An arginine on a loop of the target, a bacterial DUF433 domain-containing protein, lay among acidic and aromatic side chains of a 63-residue minibinder.

The target sequence was: MKPKEIDYLHITVDKNICGGRPIIKGTRTSVANIAGYYLMGLTPEEIQRELPHLNLSQVFDALAFYLDHRETIDREIEQDREEVVSIEFPAGKY

The binder started as: MKPKTAKEFIKEVKKELKKEPSIENLSEAQQAFEPLKYTPEEDEKLFKFLNQVQIKFMDYLLN

Backbone model:
Amino acid sequence: MKPKEIDYLHITVDKNICGGRPIIKGTRTSVANIAGYYLMGLTPEEIQRELPHLNLSQVFDALAFYLDHRETIDREIEQDREEVVSIEFPAGKY
Amino acid sequence: MKPKTAKEFIKEVKKELKKEPSIENLSEAQQAFEPLKYTPEEDEKLFKFLNQVQIKFMDYLLN
């Protein structure tokens, strides 16, 4: 039996996009990306304004998916932290 | 404007975020990734790069 589409109308996986991580259908925007903005303190409306290729229902779907699969998505985020990124930001911002 | 290679995309994102580390510049990089056609290998490299940048930026804002 395949999963019901009505649970997360806008979320899918594609092995060729974002390493097969959960994404918003038709985009290269992952659930983890949306969760990252949310964790930075942005509201769903603020996230939509930053990513105008999305609509608000897509943003809410991604956040619902994140909250329902928090352990999995948090693990994906933490795995990306394991590699050193050679970018530095100015000290003392907040 | 011609399509960027994955290497050129990474270089440009690093340049813009070093110049101005802002949510707007982070989101612009993610938006620029959306319309480009990449092989699965290039896609994986770029999304991992952008994920790592986002994580570093989150740490920068929250610390």

That arginine was the target's R28, and it met the second and third of the binder's three helices. The site continued across the target's Y37 and M40 to a loop bearing I87 and F89. All structures and binding changes here were computed, and none was checked by experiment. Each candidate was made from the best design so far, the parent sequence, and mutations always refer to the binder.

The first candidate combined L26->G and E34->W in the second helix, and was predicted to weaken binding greatly. In the parent sequence, L26 had rested against the target's Y37, while E34 had hydrogen-bonded to the target's R28, T29 and H53. The mutant could not be placed reliably. Tryptophan probably could not reproduce that polar network, though glycine may also have destabilized the helix.

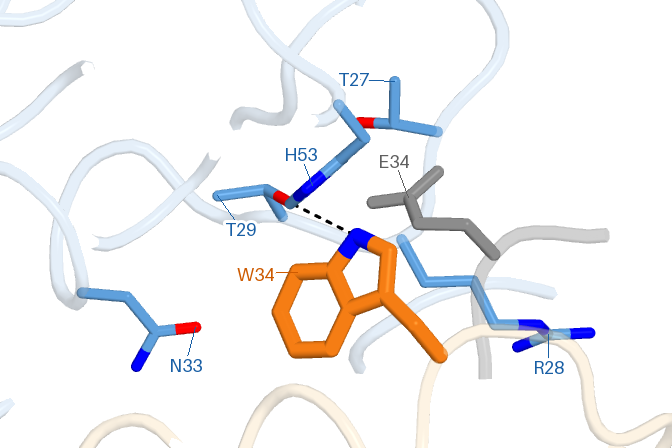
E34->W beside the target's R28, T29 and H53, with the old side chain gray, the new one orange and target residues blue. The close-ups each come from a single predicted structure, whose polar contacts are dashed; the text counts only contacts that most of the models share.

With I23->K and F47->I, the modelled interface deteriorated. Binder I23 had touched the target's Y37, L42 and E50, whereas lysine reached only L42. Isoleucine at binder position 47 kept the target's C18 but lost R21. Thinner packing at either position could have been responsible.

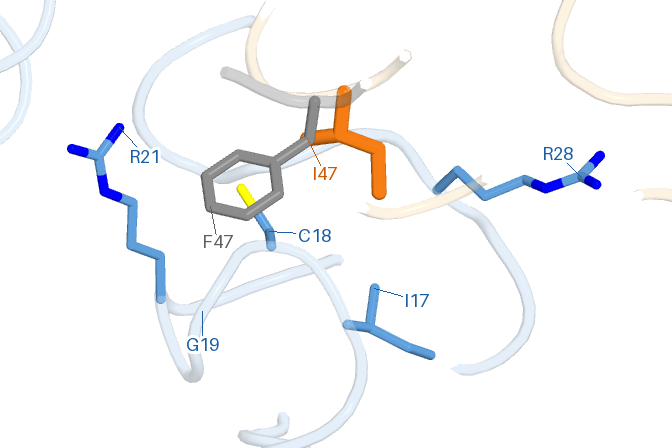
F47->I near the target's C18, R21 and R28.

Next came P40->E and D43->K, early in the third helix, and this candidate was expected to be a much weaker binder. The proline had lain against the target's N16, and the aspartate had bonded to the target's C18 backbone and formed a salt bridge with R28. No dependable complex emerged, so repulsion between lysine and that arginine was only a plausible explanation.

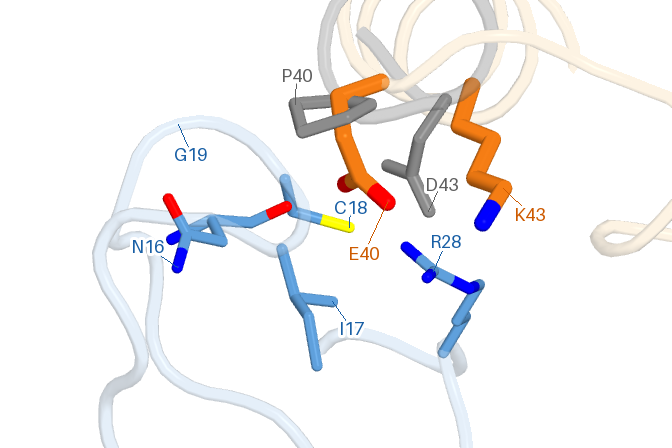
P40->E and D43->K with the target's N16, C18 and R28.

Together, D43->M, Q54->N and I55->N were predicted to weaken binding sharply. Besides removing the aspartate's charge, they shortened a glutamine that had hydrogen-bonded to the target's N33 and put a polar group where isoleucine had met the target's I77, D80 and R81. The binding geometry became uncertain, and the effects could not be separated.

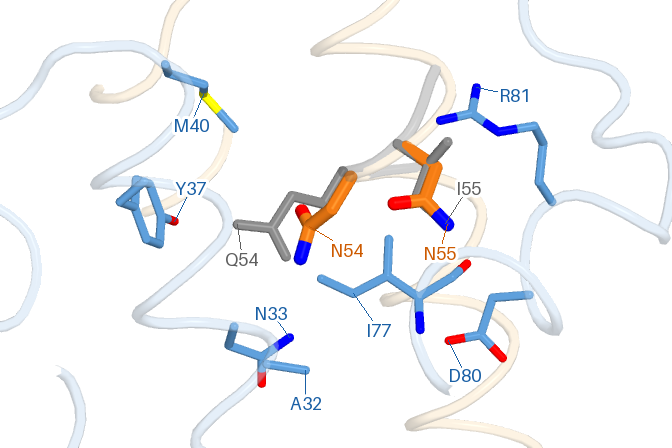
Q54->N and I55->N, laid onto the parent sequence's pose, near the target's N33, M40, I77 and D80.

The combination of S27->A, E44->D and I55->V was predicted to strengthen binding. Alanine gave up serine's hydrogen bonds to the target's E50, but kept its backbone bond to the target's Y37 and added contact with L51. Valine stayed against the target's D80 and R81, while the new aspartate merely grazed the target's G19. Alanine favors helices and may have suited this snug spot, but no mutation could be credited alone. All three entered the parent sequence.

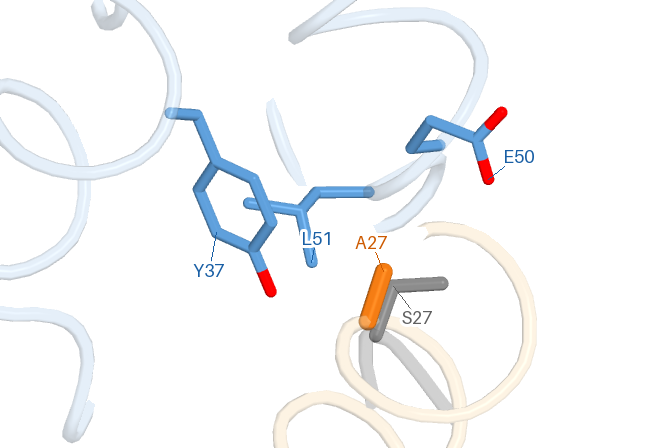
S27->A among the target's Y37, E50 and L51.

A candidate carrying L17->Y, Q54->I and V55->Y was expected to be a weaker binder. Binder position 17 lost the target's I87, and isoleucine at 54 could only lean on the target's N33, where glutamine had made hydrogen bonds. The tyrosine at 55 found new bonds to the target backbone at A32 and G36, apparently too little compensation.

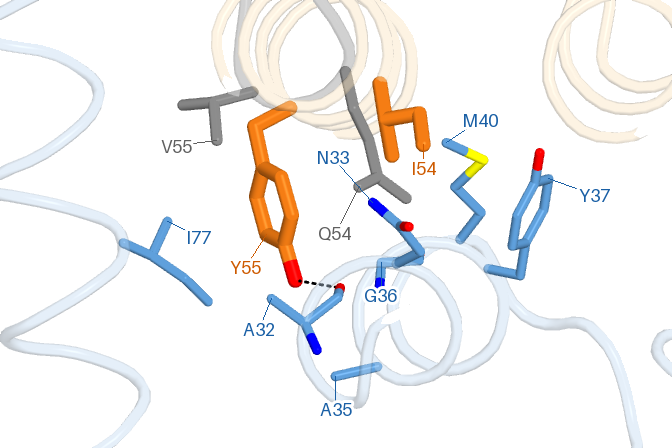
Q54->I and V55->Y with the target's A32, N33, G36 and M40.

On its own, D43->K was predicted to weaken binding severely. The aspartate had been paired with the target's R28, and with lysine there the binder had no trustworthy placement. This charge reversal was therefore sufficient for the damage, most likely because it turned attraction into repulsion.

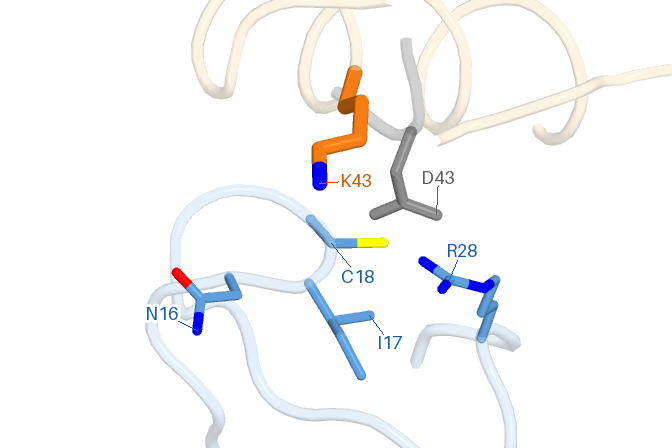
D43->K beside the target's I17, C18 and R28.

Under F49->L, N51->R and Q54->S, the modelled interface deteriorated markedly. The arginine formed salt bridges with the target's D80 and E83, but also approached the target's positively charged R21. Binder positions 51 and 54 both lost their hydrogen bonds to the target's N33, and leucine did not hold the target's V85 as phenylalanine had. The new salt bridges seemed to cost more than they returned.

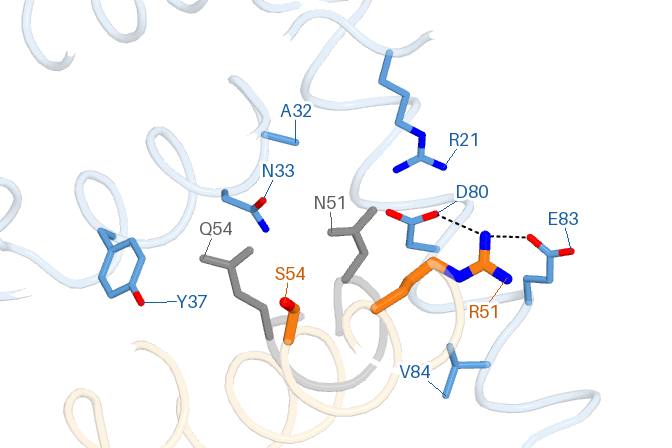
N51->R and Q54->S near the target's R21, N33, D80 and E83.

The mutation K37->D, in the loop before the binder's third helix, was predicted to strengthen binding. Lysine had only brushed the target's R28, and aspartate made no lasting contact, so direct contacts did not explain the gain. A negative charge may simply have been more welcome near that arginine. Elsewhere, binder F47 gained contact with the target's R28, and binder M58 with the target's G36. This candidate became the parent sequence.

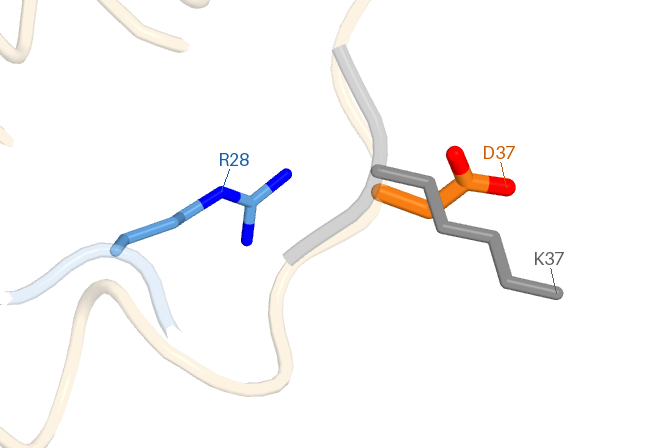
K37->D with the target's R28.

Then P21->M, N51->F and V53->F gave what was expected to be a far weaker binder. Methionine lost the proline's contact with the target's P90. Phenylalanine at 51 spread over the target's A32, N33, I77 and D80 but surrendered the hydrogen bond to N33, while that at 53 met the target's I87 and F89. Binder K14 and A27 also lost hydrogen bonds, suggesting that the added bulk disturbed the wider fit.

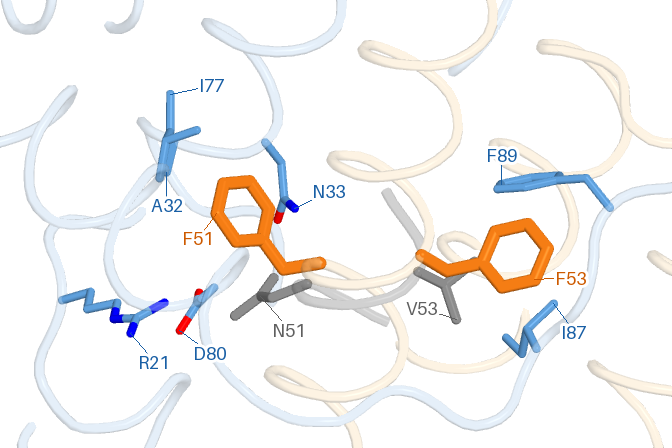
N51->F and V53->F among the target's N33, D80, I87 and F89.

When F33->E was paired with F57->M, the modelled interface deteriorated. Glutamate formed a salt bridge with the target's R28, but the backbone hydrogen bond from binder position 33 disappeared. Methionine kept the target's F89 and lost M40. Either aromatic ring may have been worth more than the new charge pair.

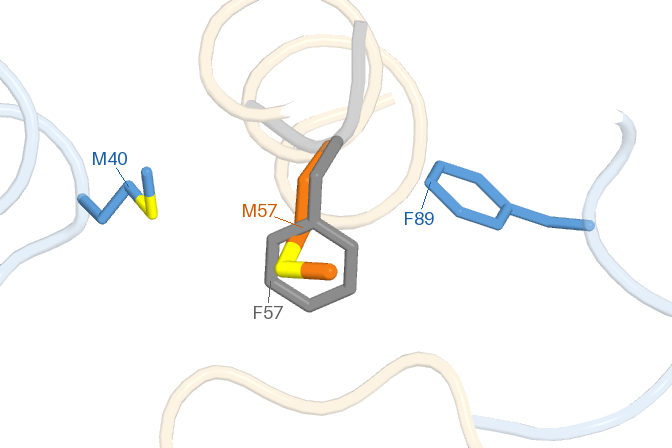
F57->M beside the target's M40 and F89.

Tested alone, F33->Q was predicted to weaken binding. Glutamine preserved both the packing and the backbone hydrogen bond with the target's R28, so its own contacts offered no explanation. Binder F47, however, traded the target's I17 and R28 for R21. Perhaps the ring at 33 had organized this corner in a way that neither polar replacement could.

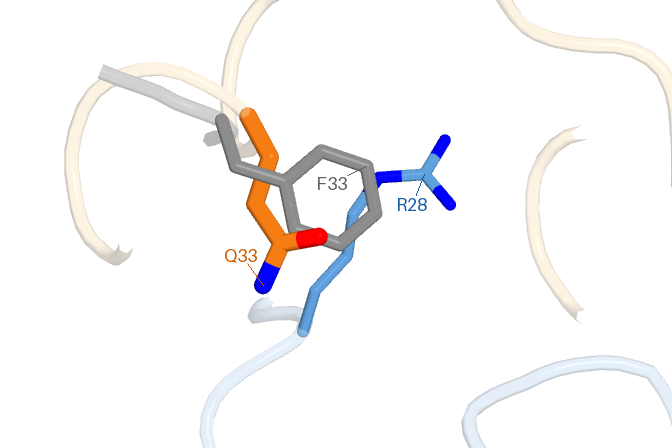
F33->Q next to the target's R28.

The candidate with D59->R was expected to be a much weaker binder. Late in the third helix, the aspartate had formed a salt bridge with the target's R81, whereas arginine found no stable partner, presumably because like charges repelled. Distant packing by binder I23 and L26 was lost as well.

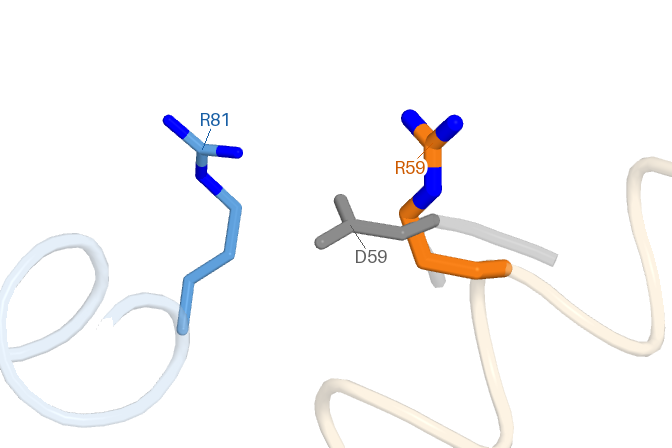
D59->R with the target's R81.

With F47->D and Q52->R, both in the third helix, the modelled interface improved. Where phenylalanine had offered only packing, aspartate hydrogen-bonded to the target's C18 backbone and formed a salt bridge with R28, which gave up its bonds to binder F33, L36 and D43. The new arginine kept glutamine's contacts with the target's E83 and V85 and added a salt bridge to E83. Each mutation matched a local charge, though their shares of the gain were unknown. Both joined the parent sequence.

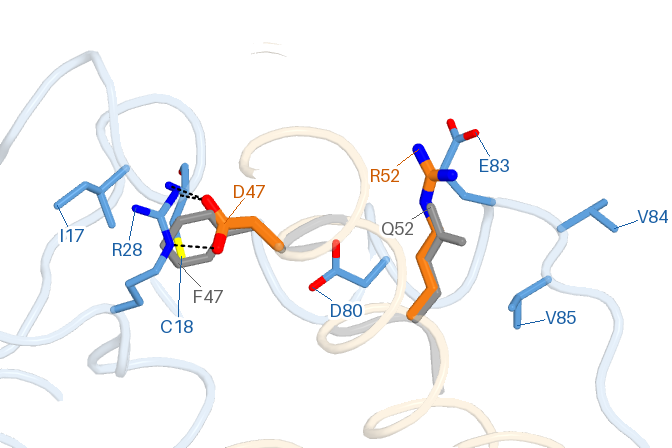
F47->D and Q52->R near the target's C18, R28, E83 and V85.

The mutation K56->A was predicted to weaken binding. Lysine had stretched along the target's V85, I87 and F89, while alanine scarcely reached F89. Its value probably lay in the long hydrocarbon stem, which can cover a nonpolar surface despite the charged tip.

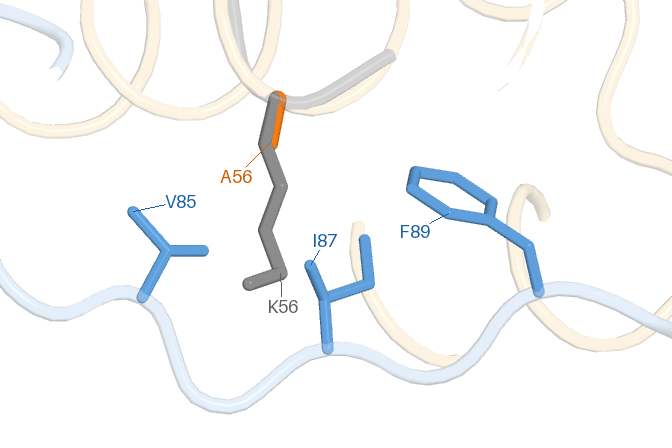
K56->A beside the target's V85, I87 and F89.

After D47->A, the modelled interface deteriorated greatly. Alanine still touched the target's C18, but could make neither the hydrogen bond to its backbone nor the salt bridge with the target's R28. This suggested that aspartate had contributed through its carboxylate, beyond just being smaller than phenylalanine.

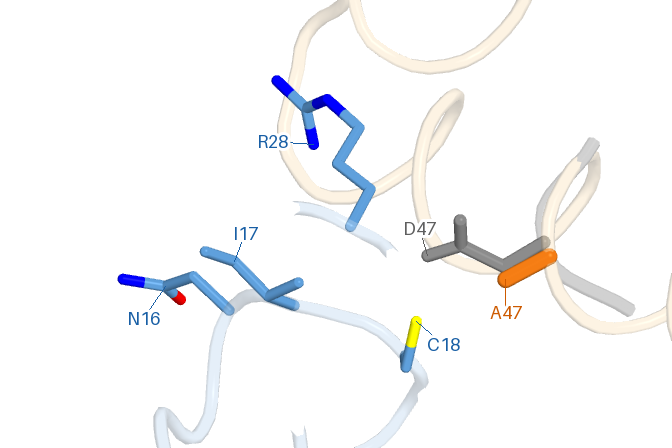
D47->A with the target's I17, C18 and R28.

Near the binder's end, Y60->L was predicted to weaken binding substantially. Tyrosine had nestled against the target's F89, K93 and Y94, and leucine no longer reached K93. Farther away, binder K18 lost its salt bridge with the target's E88, and the target's R28 switched from binder D47 back to D43. The modest local loss hardly explained so large an effect, so the ring may have helped seat the whole binder.

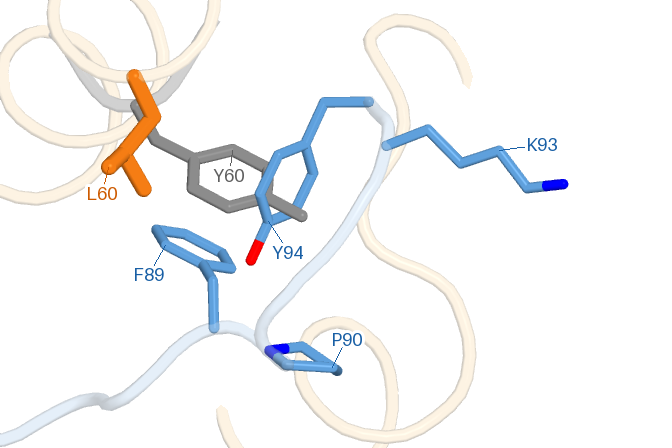
Y60->L among the target's F89, K93 and Y94.

A candidate combining I23->Y, A27->V and N51->Y was expected to be a far weaker binder. Binder I23 and A27 had fitted against the target's Y37 and E50, and binder N51 had hydrogen-bonded to the target's N33. Every replacement was larger, making crowding a reasonable guess, but there was no credible bound structure to check.

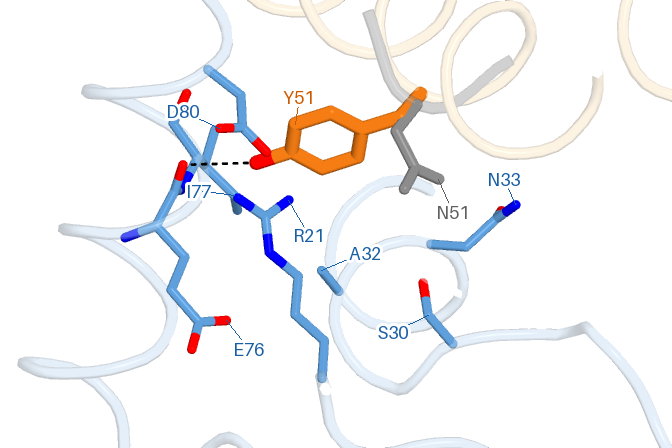
N51->Y near the target's R21, N33, I77 and D80.

The best design overall carried S27->A, K37->D, E44->D, F47->D, Q52->R and I55->V, and was predicted to bind far more strongly than the starting design.

Its sequence was: MKPKTAKEFIKEVKKELKKEPSIENLAEAQQAFEPLDYTPEEDDKLDKFLNRVQVKFMDYLLN

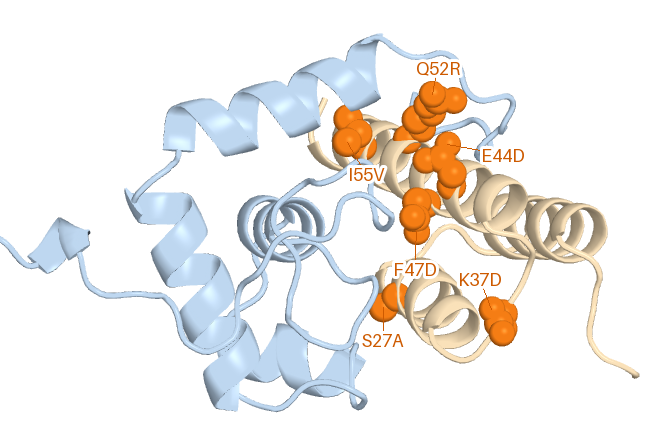
The whole final complex, with the target pale blue, the binder pale orange and side chains that differ from the start as orange spheres.

So what did this target want? The predictions favored matched charges: an acidic neighborhood for the target's R28, supplied by binder D37, D43 and D47, and an acid at binder position 59 for the target's R81. Arginine at binder position 52 suited the target's E83, although it was never tested alone. They also favored aromatic rings at binder positions 33 and 60, and a long side chain at 56 across the target's V85, I87 and F89.

On the less direct evidence of combined mutations, the predictions favored keeping binder E34 bonded to the target's loop around T29, and the amides of binder N51 and Q54 bonded to the target's N33. Binder I23, L26 and F57 provided nonpolar cover for the target's Y37 and M40, with compact residues preferred at binder positions 27 and 55. The changes to avoid were positive charges facing the target's R28 or R81, trimming side chains that covered nonpolar surface, and trading well-placed hydrogen bonds for bulk.